Engineer: The target is sphingolipid C4-hydroxylase sur2 from Mucoraceae, possibly a single domain of it: MEDTVKQDLGALIKKYDEFIALKLKPSLKKELDERDLIFNSISEYQKLNTQIETIQDNKLGELKTMVDLGSQFFVQAHVPDTKYIYVNVGFGFHVQFTLDEAKKFIEKKVIHLQGLADKHTAEADKIRAHIKMALEAISEIIVNQQ

The starting minibinder is: MSEKEIVEENFEYFKKGIIEAAEFFKNKKQPFIIFVPREGLKEAIEFFKEIFPDEEIIEELELAL

The two are predicted to dock like this:
């Protein structure tokens, strides 16, 4: 009787542990990875906004800049006119803006992306709560065995 | 060729690009890049909406308006 009860409790602990490792932790990683992609997009838009402000503050009608091509390789680009730029707004669309229009779009886009990132954070927090509950259940089983 | 005719030809070419982009997205082919003139953006979004009526995608594109 006592050995059968210990086997049943051990099997239950293993079930909780497997649920955490095979379902909850991978789901948590997925949510955080998706959120991190959104944070990277926000960072890129904020960098663009900073470059636009630099162009405006220094009244640059044209500019020369270094473009990173990857593999530790840069080339110089000549921008002969800064009146209009094309901004990636998503889904392959690169829209023509004035610099002021681009900054307004970036502001709206960052707010939208922050909202999406917040949804992933909320889902991650729910998964963390489920992990905590499952760990507390395991702990209670162990304590009651002693 | 008149300025009206040039504008109309450019818009028809642009619509072909939107159709091709929608087909790439739907068929999971390589991404397609589209450059949208400022004055054509609203029409481009409305046309894309007829082809690919995904509310989340349209909402994000409309941020550019």
């Amino acid at each position: 009787m006592e050995d059968t009860v210990k086997q049943d409790l051990g099997a239950l602990i293993k079930k909780y542990d497997e649920f955490i490792a095979l379902k909850l932790k991978p789901s948590l990683k997925k949510e955080l990875d998706e959120r991190d992609l959104i944070f990277n997009s926000i960072s890129e838009y904020q960098k663009l906004n900073t470059q636009i402000e630099t162009i405006q503050d220094n009244k640059l009608g044209e500019l020369k800049t270094m473009v990173d091509l990857g593999s530790q390789f840069f080339v110089q680009a000549h921008v002969p006119d800064t009146k209009y730029i094309y901004v990636n707004v998503g889904f392959g669309f690169h829209v023509q803006f004035t610099l002021d229009e681009a900054k307004k779009f970036i502001e709206k886009k960052v707010i939208h992306l922050q909202g999406l990132a917040d949804k992933h954070t909320a889902e991650a927090d729910k998964i963390r709560a489920h992990i905590k509950m499952a760990l507390e259940a395991i702990s209670e089983i162990i304590v009651n065995q002693q | 060729m008149s300025e009206k005719e040039i504008v109309e030809e450019n818009f028809e070419y642009f619509k072909k690009g939107i159709i091709e982009a929608a087909e790439f997205f739907k068929n999971k082919k390589q991404p397609f890049i589209i450059f949208v003139p400022r004055e054509g953006l609203k029409e481009a979004i409305e046309f894309f909406k007829e082809i690919f009526p995904d509310e989340e995608i349209i909402e994000e594109l409309e941020l550019a308006l």

Analyst: All structures here are predicted, and each outcome comes from scoring their interfaces rather than from measurement.

Engineer: What happens with the binder swaps F35S, in its strand, and R38I, in the following loop?

Analyst: The variant underperforms the start in silico. F35 originally rests against target Y86 and H94, while R38 forms a salt bridge with target E101 and a backbone hydrogen bond to Q96. Losing the ring and the charge could each matter, but the variant has no reliable placement to inspect.

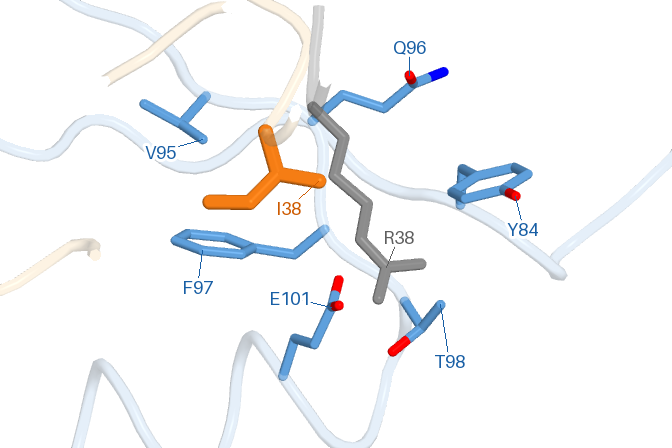
R38I near target Q96 and E101, with the old side chain gray, the new one orange and target residues blue. Dashes in these pictures mark polar contacts in a single prediction; only those that persist from model to model count as bonds in the text.

Engineer: What about F25L in the first helix, I34L in the strand, and E60D and L63M in the third helix?

Analyst: Together they are superior by the score and become the best design so far. L25 still touches target F91, and L34 keeps the backbone hydrogen bonds to target G92 and H94. The shorter D60 gives up target H112 but retains the salt bridge to K109. Flexible M63 adds packing against target K108 to its contacts with F105, K109 and H112. No single swap can be credited.

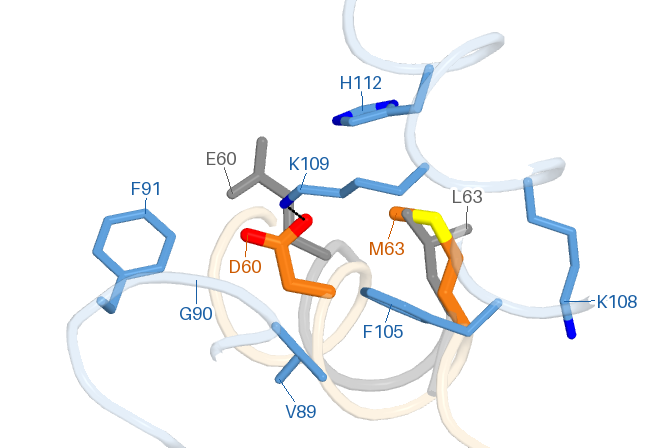
L63M and E60D beside target F91, F105, K108, K109 and H112.

Engineer: Staying in the third helix, how do L61M and M63W fare?

Analyst: They are predicted to be damaging. M61 meets target F93 as leucine does, but W63 loses target K109 and the backbone hydrogen bond to K108. A rigid ring may fit this helical surface less well than methionine.

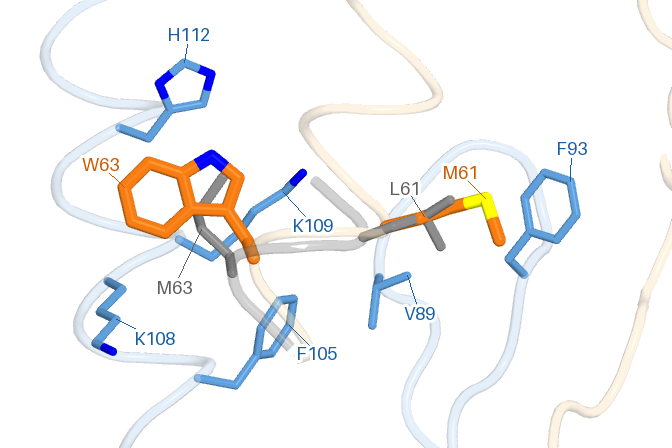
M63W and L61M with target F93, F105, K108 and K109.

Engineer: And L25V with L34H?

Analyst: This pair is inferior by the score. The shorter V25 no longer reaches target F91. H34 preserves the backbone bonds but puts a polar ring against target F93, which also loses binder L61. Thinner hydrophobic cover on these aromatics is a plausible cause.

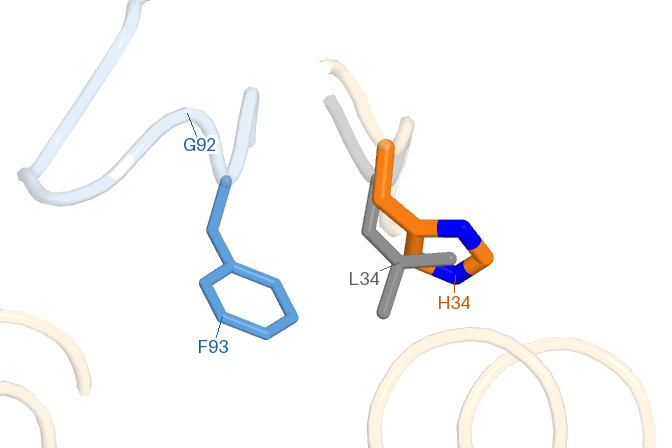
L34H next to target G92 and F93.

Engineer: What do E56L and A64V do in the third helix?

Analyst: They underperform in silico, with no dependable binding arrangement. In the best design so far, E56 lies against target F91, and A64 nestles among target V95, F97 and F105. A branched valine might crowd that spot, though its effect isn't isolated.

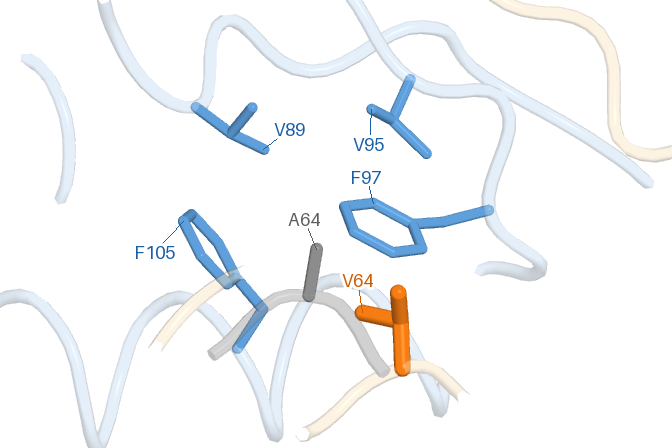
A64V among target V89, V95, F97 and F105.

Engineer: Suppose we combine F32R, in the loop before the strand, with L34G and D60Y?

Analyst: That is predicted to be severely damaging, and the placement becomes uncertain. F32 covers target F91, G92 and F93, L34 lies on F93, and D60 pairs with target K109. The swaps remove hydrophobic cover and an acid, and glycine may also loosen the strand.

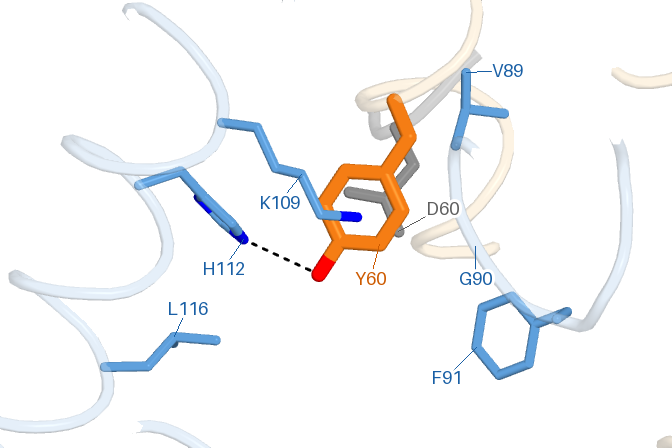
D60Y near target F91, K109 and H112.

Engineer: How about F35I with A64V?

Analyst: By the score it is inferior, again without a trustworthy complex. Isoleucine lacks the flat ring that F35 lays on target Y86 and H94, and valine adds bulk beside target F105. Either could be responsible.

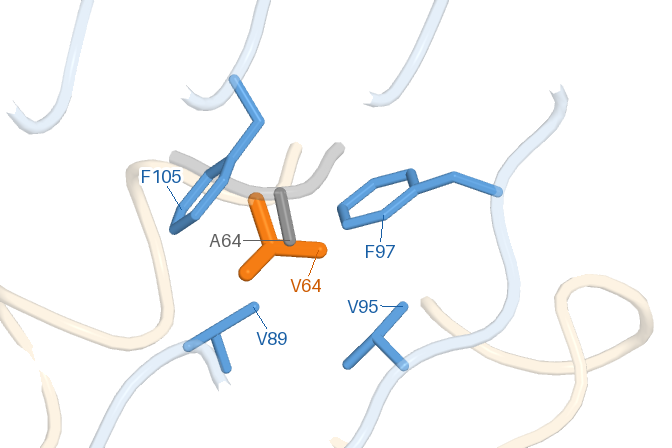
A64V facing target V95, F97 and F105.

Engineer: What comes of L25R, F35L, D60E and A64S?

Analyst: The combination underperforms in silico and yields no clear docking. It brings charge to the contact with target F91, removes the ring beside Y86 and H94, and puts a hydroxyl at the hydrophobic site by F97. D60E restores the starting residue, which also pairs with target K109, so it seems a less likely culprit.

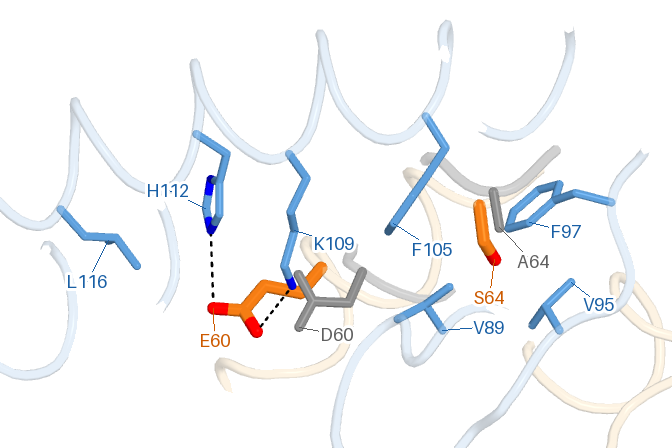
D60E and A64S with target V95, F97, F105 and K109.

Engineer: And A21S in the first helix, with E56Y and E59K in the third?

Analyst: The prediction is that they are damaging. Beforehand, A21 touches target F93, E56 touches F91, and E59 only grazes H112. Added polarity, bulk or reversed charge could each interfere, but the new structure is too uncertain to say.

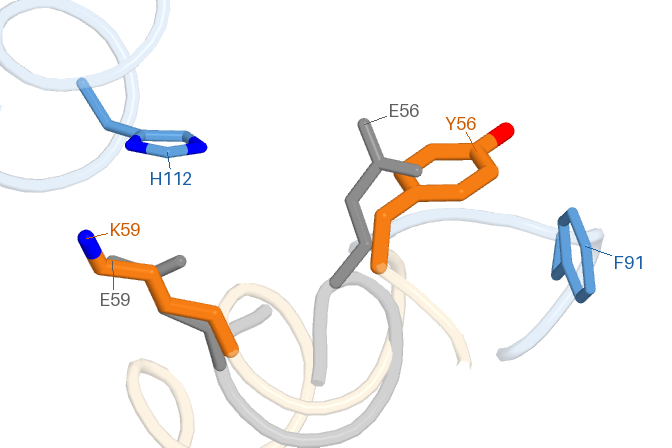
E56Y and E59K near target F91 and H112.

Engineer: What about I18L in the first helix, I33V just before the strand, and F35Y?

Analyst: This variant outperforms the best design so far in silico and replaces it. Position 18 has no lasting target contact with either residue, V33 stays on target H94, and Y35 keeps a ring against Y86 and H94. Elsewhere D60 gains target V89, while L25 loses F91, F32 loses G92, and M63 loses its hydrogen bond to K108. These contacts don't explain the gain.

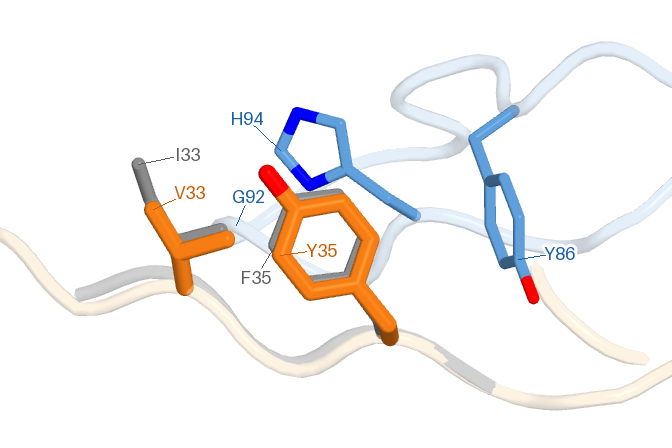
F35Y and I33V beside target Y86 and H94.

Engineer: How do E55K and I57V work out in the third helix?

Analyst: They are predicted to be advantageous and are carried forward. Neither residue at 55 holds a target contact, and the smaller V57 still meets target F91 and F93. L25 regains F91, F32 regains G92, and D60 shifts from V89 to F91. The binder may settle more snugly around that ring.

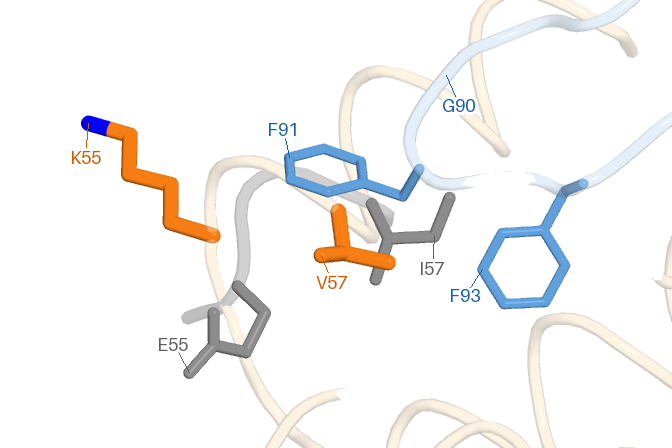
I57V and E55K with target G90, F91 and F93.

Engineer: What if we make L34F, D60E and L61Y?

Analyst: The result is far inferior by the score, with no credible placement. L34 and L61 both lean on target F93, so larger rings may overcrowd it. D60E lengthens the partner of target K109 but keeps its charge.

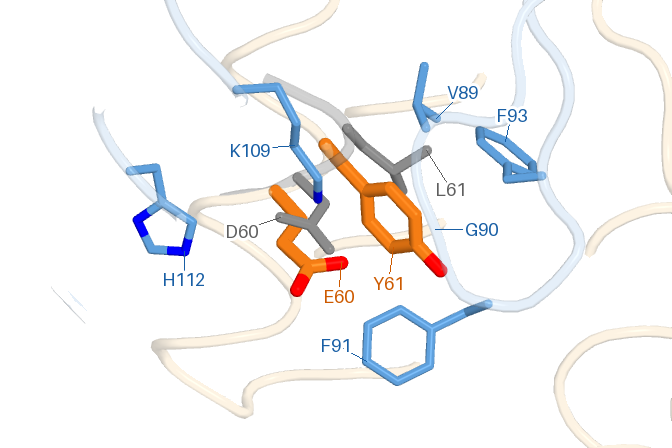
D60E and L61Y near target F91, F93 and K109.

Engineer: And V57S with D60Y?

Analyst: They underperform in silico. S57 keeps target F91 but loses F93. Y60 gains packing and a hydrogen bond with target H112 but gives up the K109 salt bridge, and M63 stops packing against K108. The new contacts apparently don't repay those losses.

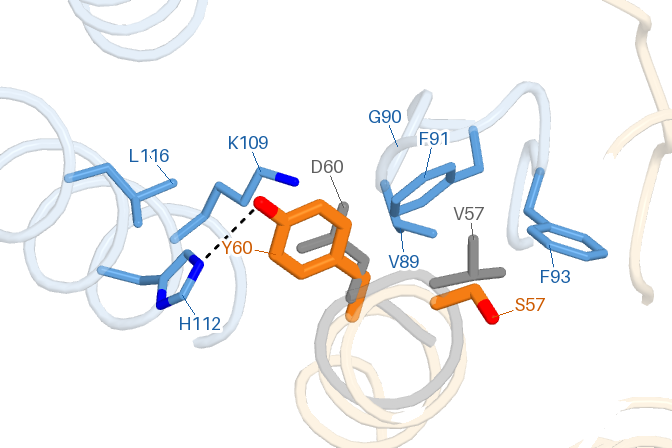
D60Y and V57S beside target F91, F93, K109 and H112.

Engineer: What is the effect of L34E and R38I, plus L41F in the second helix?

Analyst: It is predicted to be very damaging, leaving the binder's position unresolved. E34 would bring an acid against target F93, I38 cannot form the salt bridge with E101, and F41 enlarges the side chain resting on V95. Their separate costs are unknown.

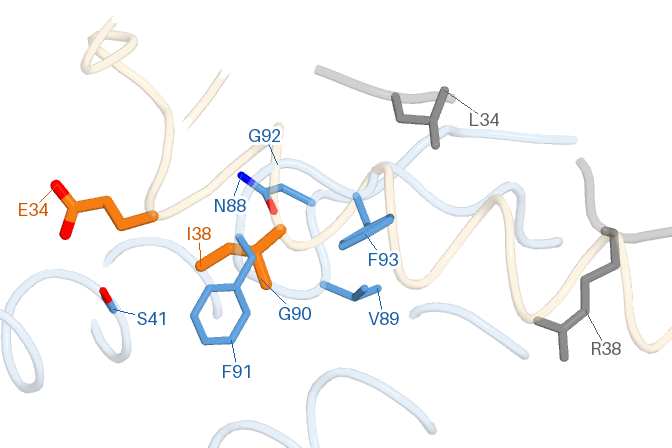
R38I and L34E, with the variant overlaid on the earlier design's pose and target F91, G92 and F93 drawn.

Engineer: How about F24K in the first helix with V33T?

Analyst: The pair is superior by the score and becomes the best design so far. Position 24 stays off the interface, and T33 touches target H94 just as valine does. The contacts offer no explanation, though more polar side chains may suit these spots if they are exposed to water.

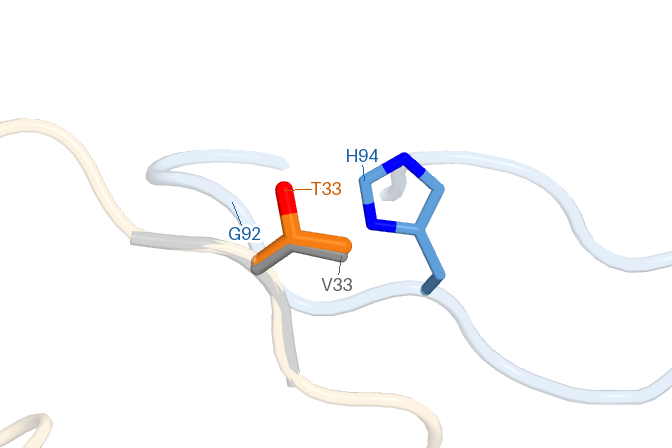
V33T next to target G92 and H94.

Engineer: What happens with T33D, M63I and A64L?

Analyst: They underperform badly in silico, and no convincing complex emerges. D33 adds charge beside target H94, and I63 puts a branched side chain where methionine spans target F105, K108, K109 and H112. L64 may be too large for alanine's niche among target V89, V95, F97 and F105.

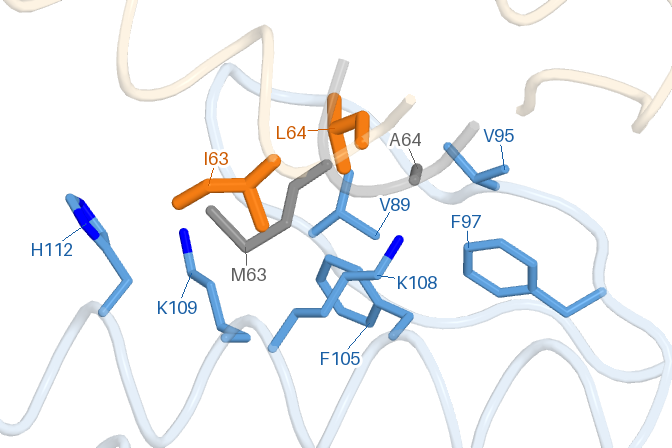
M63I and A64L with target V89, V95, F97, F105 and K109.

Engineer: Which design is best overall?

Analyst: The one that adds F24K and V33T. It is far superior to the start by the score, with a confidently predicted interface. Relative to the start it carries I18L, F24K, F25L, I33T, I34L, F35Y, E55K, I57V, E60D and L63M.

Its sequence is: MSEKEIVEENFEYFKKGLIEAAEKLKNKKQPFTLYVPREGLKEAIEFFKEIFPDKEVIEDLEMAL

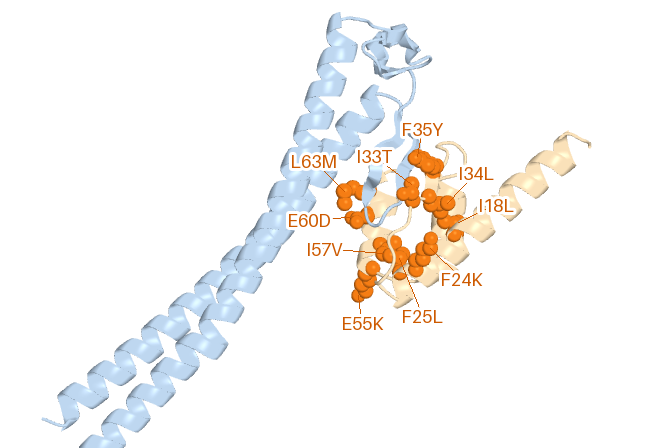
The whole final complex, with the target pale blue, the binder pale orange and side chains that differ from the start as orange spheres.

Engineer: So what does this target want from a binder?

Analyst: The predictions favor a strand whose backbone, at binder 34 and 36, pairs with target G92, H94 and Q96. Alongside it, they favor an aromatic at 35 against target Y86 and H94, and a compact, uncharged residue at 33. Target F91 and F93 are best covered by hydrophobic side chains, here A21, L25, F32, L34, F48, V57 and L61, while binder L41 covers V95.

At the edges, R38 complements target E101 and D60 complements target K109. Flexible M63 lies along the target helix, and small A64 fits beside V95, F97 and F105.

The predictions disfavor variants that lose those salt bridges or the ring at 35, make 34 polar or aromatic, or enlarge 64. Because swaps always come in groups, each of these preferences is an inference.